The target was a bacterial sulfotransferase, an enzyme that transfers a sulfo group from one molecule to another. The site was a stretch of helices and loops where arginines surrounded a few nonpolar side chains. All structures and outcomes here were computed predictions, and none was measured in the laboratory.

Target sequence: MIASHAHRFVFVKTRKTAGTSLEIALSRHCGPDDIVTRISPEDEELRAAAGGVGPQNDDTDPSSYAHMGARRVIEVIGRETWDAYFTFAVERNPYDVVASSYRYSVRKPTFTKTFAEFVRTPRRLDRLALNERLYRLGGRVVVDRVYRYEDLPAAVADISGRLGIALDLPHAKQGSGPHYRELYGPGDADIVAERFRRTIREFGYEF

Starting minibinder, 69 residues: MDDLIKKFLNPHEEITKEFVKQFNKYLAKKEKEAGGPLSDEEIRELFIELYLYFLYVTGLDDDDEFFDN

Predicted structure:
Amino acid sequence: MIASHAHRFVFVKTRKTAGTSLEIALSRHCGPDDIVTRISPEDEELRAAAGGVGPQNDDTDPSSYAHMGARRVIEVIGRETWDAYFTFAVERNPYDVVASSYRYSVRKPTFTKTFAEFVRTPRRLDRLALNERLYRLGGRVVVDRVYRYEDLPAAVADISGRLGIALDLPHAKQGSGPHYRELYGPGDADIVAERFRRTIREFGYEF
Amino acid sequence: MDDLIKKFLNPHEEITKEFVKQFNKYLAKKEKEAGGPLSDEEIRELFIELYLYFLYVTGLDDDDEFFDN
């Protein structure tokens, strides 16, 4: 999460959306009074190497970490500041999010589930479905803008124009892996559609 | 609370017992700051927030900080 008083914005960092890449790029523009939450030690090294601002003005409250939600940000900066600043998050196609999580898990030597078994593990999908809560209060979107991961270059251009800054988002990792639909067997998409129904409906995502 | 534990955690794991212990401490702190009991909805919100924090700090969070391969 970044709350920038210098540029009058709040970035609510969601999971699986290249959020740290965007956070590092934004942090290069942060002033000394801006709130920049800590990230992993490895990612802090990447941030420093990119000329980004490290963690500052954060606190030790468990709710005040890299993926702190809008509720806690409002508690920290106040409602008047939140309403005055440009607030934004990034969302991703839920079918792709689930596929991405599966591919990450398959890298572990001890992971033996098929994709069909993975999507039928309720606890895992319920965890992934919590991502939307970061930019919501009482089920309502409370950020000014939710950008799409699939349109991230356009999002960077829009953010740059709104904030009057030149965002330089380093090259995305180019994967040659199969399209996420190739993982989905009979009935798998229906399970994901039910679990992510609100995000799919509100943002018009399609399988 | 028990519905959230069942939904997100395994009640038979030692890590679940540690999480519940930390959550009860956190809830007591937040109720002290508020000057009284929190509502059931507020307790659920704090549970989910602490749960997500717990996944993050323990490395159980599947957070991809960068673009996929």

The binder's third helix supplied much of the starting interface. Its Ile48, Tyr51 and Leu52 gathered around target Leu130, while Tyr53 and Tyr56 rested on the target loop from Pro62 to His67. Binder Glu45 and Glu49 formed salt bridges with target Arg133 and Arg71, respectively. Each step below began from the parent, meaning the best design up to that point.

## Step 1: Positions 45 and 50

Mutating binder Glu45 to Gln and Leu50 to Gln was predicted to be severely damaging. In the parent, Glu45 paired with target Arg133 and Leu50 lay against target Pro62, but the variant could not be placed reliably on the target. Glutamine removed a charge at one position and made the other polar, so either or both could have been responsible.

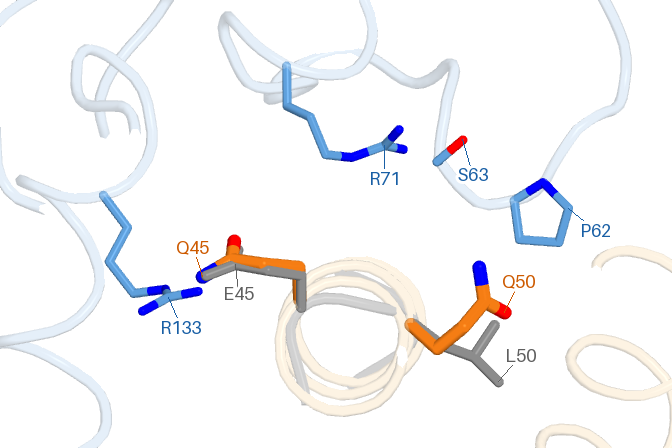
Glu45 to Gln and Leu50 to Gln are overlaid on the parent's pose, with old side chains gray, new ones orange, and target Pro62, Ser63, Arg71 and Arg133 blue. Throughout, dashed lines are the polar contacts of just the one model drawn; a bond that most other predictions lack is treated as absent in the text.

## Step 2: Position 61

Binder Asp61 to Glu came out ahead in the prediction and became the parent. This loop residue kept its salt bridge to target Arg15 and added one to target Arg127, probably because glutamate's extra methylene extended its reach. The pose also shifted: binder Leu52 replaced Tyr51 against Arg127, and binder Asp62 and Asp64 gained hydrogen bonds to target Lys108 and Ser105.

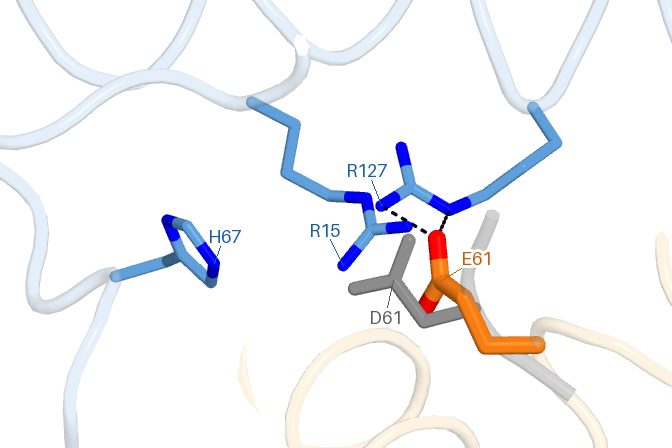
Binder Asp61 to Glu is shown with target Arg15, His67 and Arg127.

## Step 3: Positions 6 and 7

With Lys6 to Tyr and Lys7 to Phe in its first helix, the design was expected to be a much weaker binder. Lys6 had only grazed target Arg123, whereas Lys7 had rested on target Asp126. The variant had no dependable pose. An aromatic ring may suit that aspartate less well than lysine, though the two mutations were not separated.

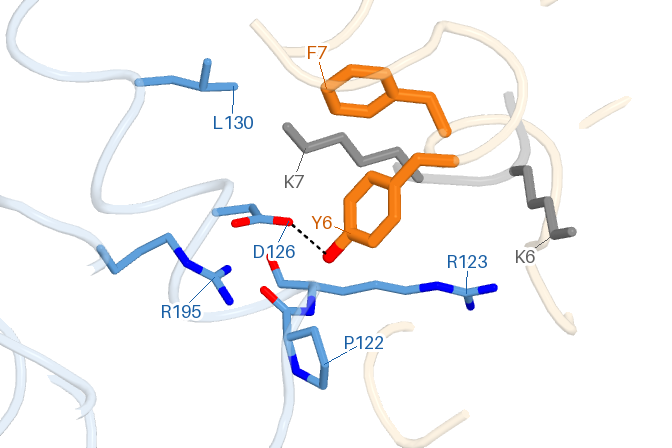
Lys6 to Tyr and Lys7 to Phe appear near target Arg123, Asp126 and Leu130.

## Step 4: Positions 10 and 45

Together, Asn10 to Gly and Glu45 to Asp were predicted to be advantageous, and both were carried forward. Binder loop position 10 remained at the fringe of target Arg123, and the shorter acid at 45 preserved the salt bridge to target Arg133. Binder Leu9 lost a backbone hydrogen bond to Arg123. These contacts did not explain the gain.

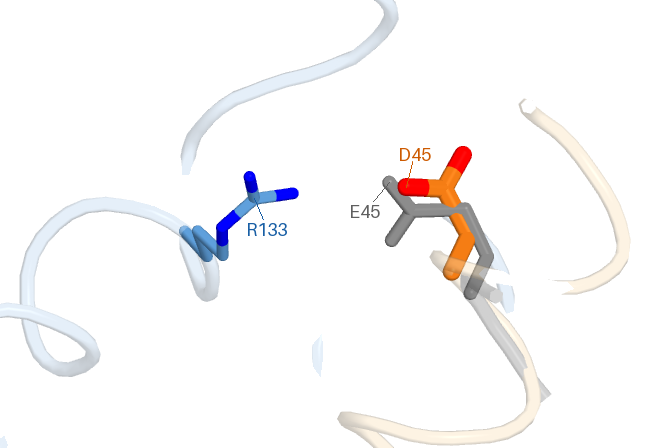
Glu45 to Asp is shown beside target Arg133.

## Step 5: Position 44

Arg44 to Glu was expected to give a stronger binder, and this variant became the parent. The arginine, on the third helix, had made no consistent contact, whereas glutamate joined binder Asp45 in pairing with target Arg133. Reversing the charge plausibly turned an unfavorable neighbor of that arginine into a partner.

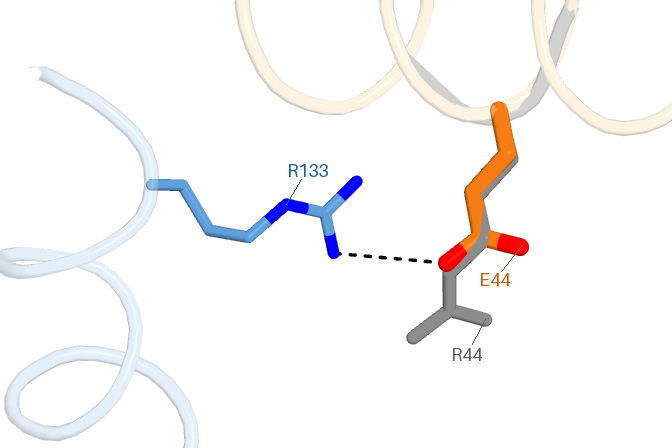
Arg44 to Glu is drawn with target Arg133.

## Step 6: Position 67

Phe67 to Val, in the binder's fourth helix, came out far behind in the prediction. Phenylalanine had lain against target Arg123, Arg124 and Arg127, but valine reached only Arg124. Binder Leu52 also left Arg127 and Glu61 lost its salt bridge there, while Tyr51 returned to it. A broad ring can lie along arginine side chains, and valine was probably too small to maintain this arrangement.

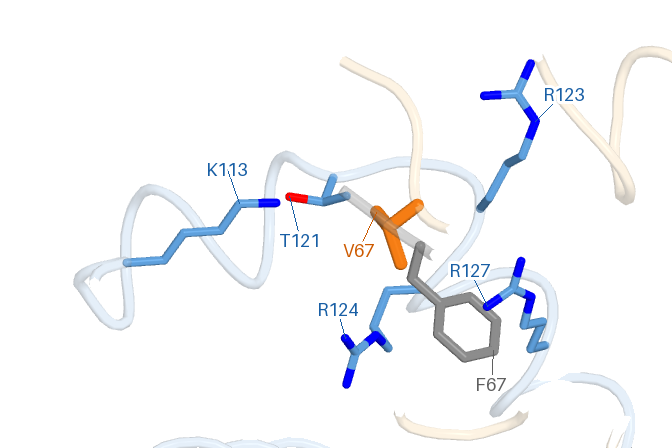
Phe67 to Val is shown among target Arg123, Arg124 and Arg127.

## Step 7: Position 9

Leu9 to Phe was predicted to be tolerated but no better, so the parent stayed. Either side chain at this first-helix position only brushed target Arg123, suggesting that the added bulk had little to press against.

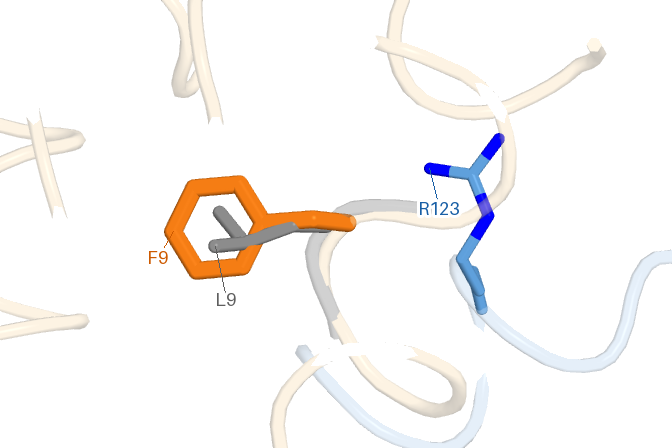
Leu9 to Phe appears next to target Arg123.

## Step 8: Positions 52 and 67

Combining Leu52 to Glu with Phe67 to Asp was predicted to be highly damaging. Leu52 had covered target Arg127 and Leu130, whereas Glu52 paired with target Arg15 and touched Tyr65. Binder Tyr51 lost Leu130 as well. Asp67 exchanged much of the ring's packing for salt bridges to target Arg124 and Arg127. Even on this basic surface, new charge pairs apparently could not repay the loss of nonpolar contact.

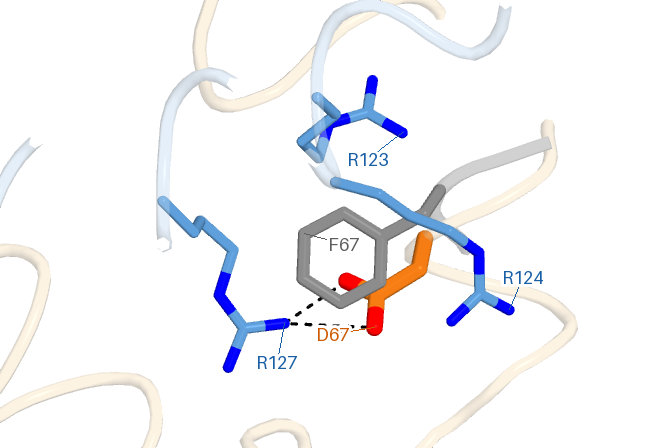
Phe67 to Asp is drawn with target Arg123, Arg124 and Arg127.

## Step 9: Positions 51 and 68

The variant carrying Tyr51 to Ala and Asp68 to Glu fell far behind the parent in the prediction. Tyr51 had leaned on target Leu130 and Asp68 had paired with target Lys113, but afterward the binder's placement was uncertain. Removing the ring may have left a gap, although the longer acid could also have contributed.

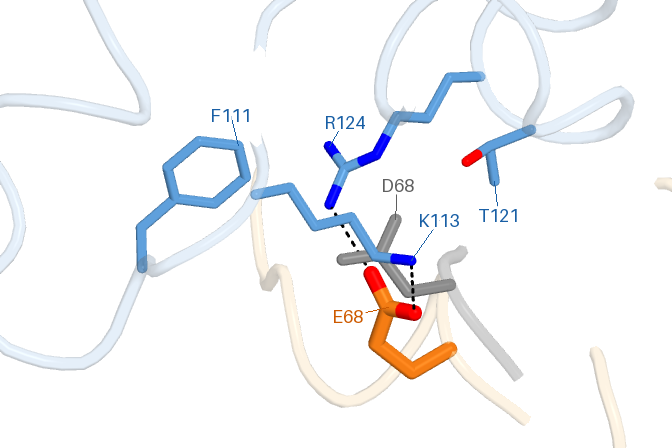
Asp68 to Glu is shown with target Phe111, Lys113, Thr121 and Arg124.

## Step 10: Position 41

Glu41 to Lys came out about level in the prediction and was not kept. Both residues merely skimmed target Gly138. Unlike position 44 on the same helix, this position showed no charged partner, which may be why reversing its charge mattered little.

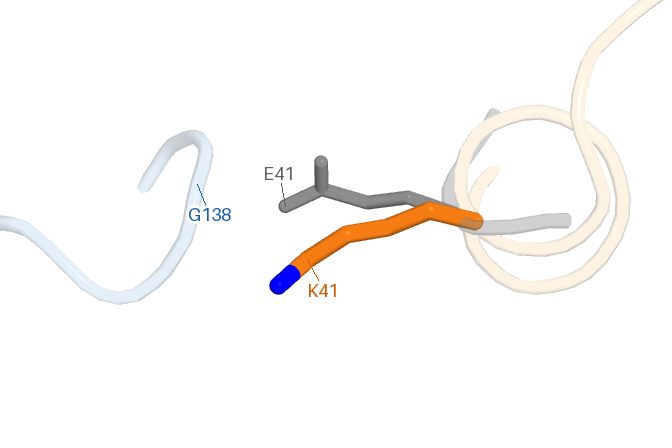
Glu41 to Lys appears beside target Gly138.

## Step 11: Position 7

A weaker binder was expected from Lys7 to Pro. Proline gave up the contact with target Asp126 and scarcely reached Arg123. Neighboring binder Phe8 also lost Asp126, and several more distant contacts changed. Proline lacks a backbone amide hydrogen, so it may have disturbed the first helix in addition to removing the lysine.

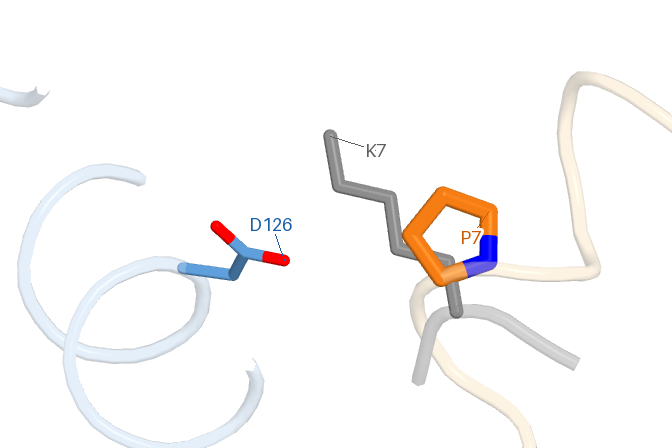
Lys7 to Pro is shown with target Asp126.

## Step 12: Position 62

Binder Asp62 to Thr was predicted to be roughly neutral, leaving the parent in place. Threonine retained this loop residue's contact with target Tyr104 and its backbone hydrogen bond to target Lys108, though binder Tyr56 lost target Ala66. Neither retained contact appeared to need a negative charge.

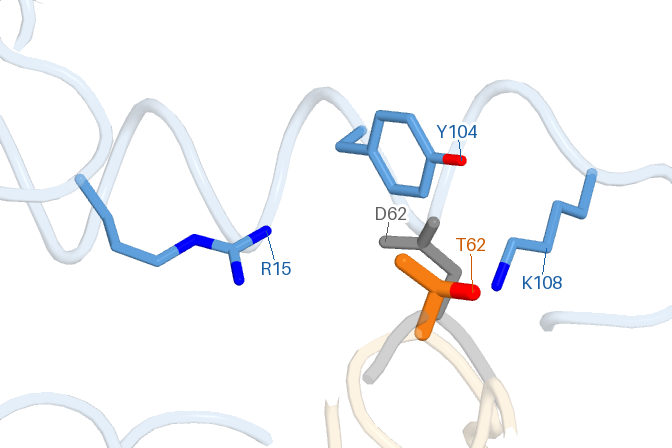
Asp62 to Thr is drawn with target Arg15, Tyr104 and Lys108.

## Step 13: Positions 7 and 48

Lys7 to Met with Ile48 to Met came out behind in the prediction. Met48 touched target Leu130 and Arg133 as isoleucine had, while Met7 kept only a faint contact with target Asp126. The missing positive charge was a plausible cause, but a cost from the more flexible side chain at 48 could not be excluded.

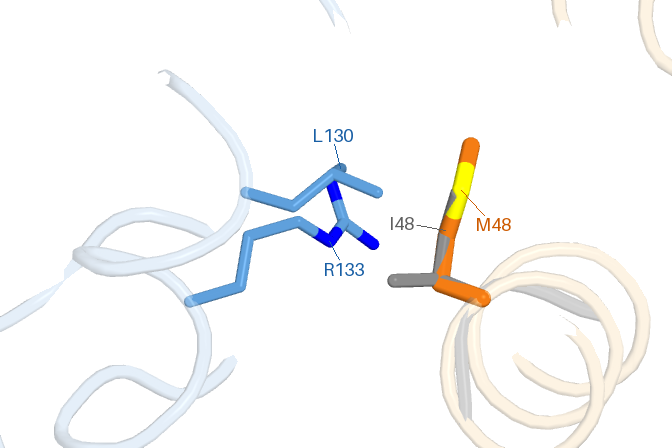
Ile48 to Met is shown against target Leu130 and Arg133.

## Step 14: Position 7

With Lys7 to Arg, the design was expected to bind about as well as the parent, which was retained. Arginine stayed against target Asp126 and added a salt bridge, without a clear benefit. Alongside the phenylalanine, proline and methionine variants, this suggested that a long, positive side chain suited the position.

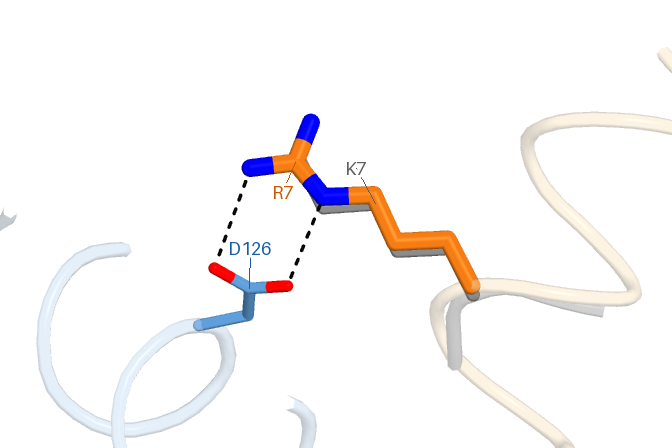
Lys7 to Arg appears with target Asp126.

## Step 15: Positions 8 and 44

Phe8 to Tyr and Glu44 to Tyr were predicted to be tolerated as a pair, with no gain, and were not adopted. Tyr8 kept phenylalanine's contacts with target Arg123, Asp126 and Leu130. Tyr44 lay against target Arg133 in place of the salt bridge, and binder Tyr56 gained a hydrogen bond to the backbone of target Ser40. These contacts may have offset the lost charge pair.

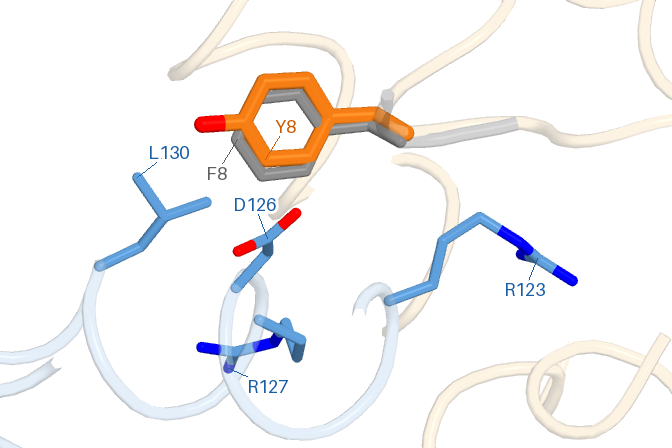
Phe8 to Tyr is shown with target Arg123, Asp126, Arg127 and Leu130.

## Step 16: Positions 49 and 55

Glu49 to Gln and Leu55 to Gly, both on the third helix, were expected to make a far weaker binder. Gln49 lost the salt bridge to target Arg71 and hydrogen-bonded to the target backbone at His67 and Gly69, while binder Asp45 picked up Arg71. Gly55 lost nearly all of leucine's contact with target Arg127 and may also have loosened the helix. Neither mutation's share was isolated.

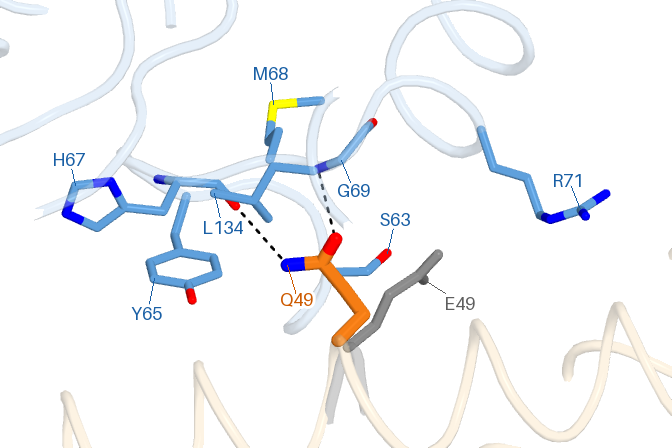
Glu49 to Gln is drawn with target Ser63, His67, Met68, Gly69 and Arg71.

## The resulting design

The best design came out far ahead of the start in the prediction. It carried Asn10 to Gly, Arg44 to Glu, Glu45 to Asp and Asp61 to Glu.

Final sequence: MDDLIKKFLGPHEEITKEFVKQFNKYLAKKEKEAGGPLSDEEIEDLFIELYLYFLYVTGLEDDDEFFDN

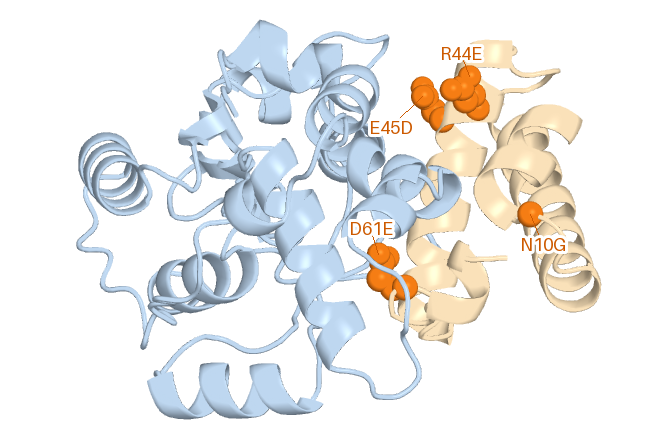
The whole complex shows the target in pale blue and the binder in pale orange, with side chains that differ from the start as orange spheres.

The predictions favored a nonpolar center bordered by well-placed acids. Binder Phe8, Ile48, Tyr51, Leu52 and Leu55 covered the patch around target Leu130 and Arg127, while binder Leu50, Tyr53 and Tyr56 lined the target loop from Pro62 to His67. Support for these positions came from contacts or paired mutations, whereas the preference for a large ring over valine at binder position 67 was seen in isolation.

Around that center, the predictions favored glutamate at binder position 61 to reach target Arg15 and Arg127, and acids at 44 and 45 facing target Arg133, although a variant with Tyr44 was tolerated. They were also consistent with keeping an acid at binder position 49 for target Arg71, and lysine or arginine at position 7 for target Asp126. Binder positions 9, 41 and 62 accepted the substitutions tried. The predictions disfavored variants that shrank the central nonpolar side chains or made them polar, even when new salt bridges formed, and those that removed the positive charge at position 7.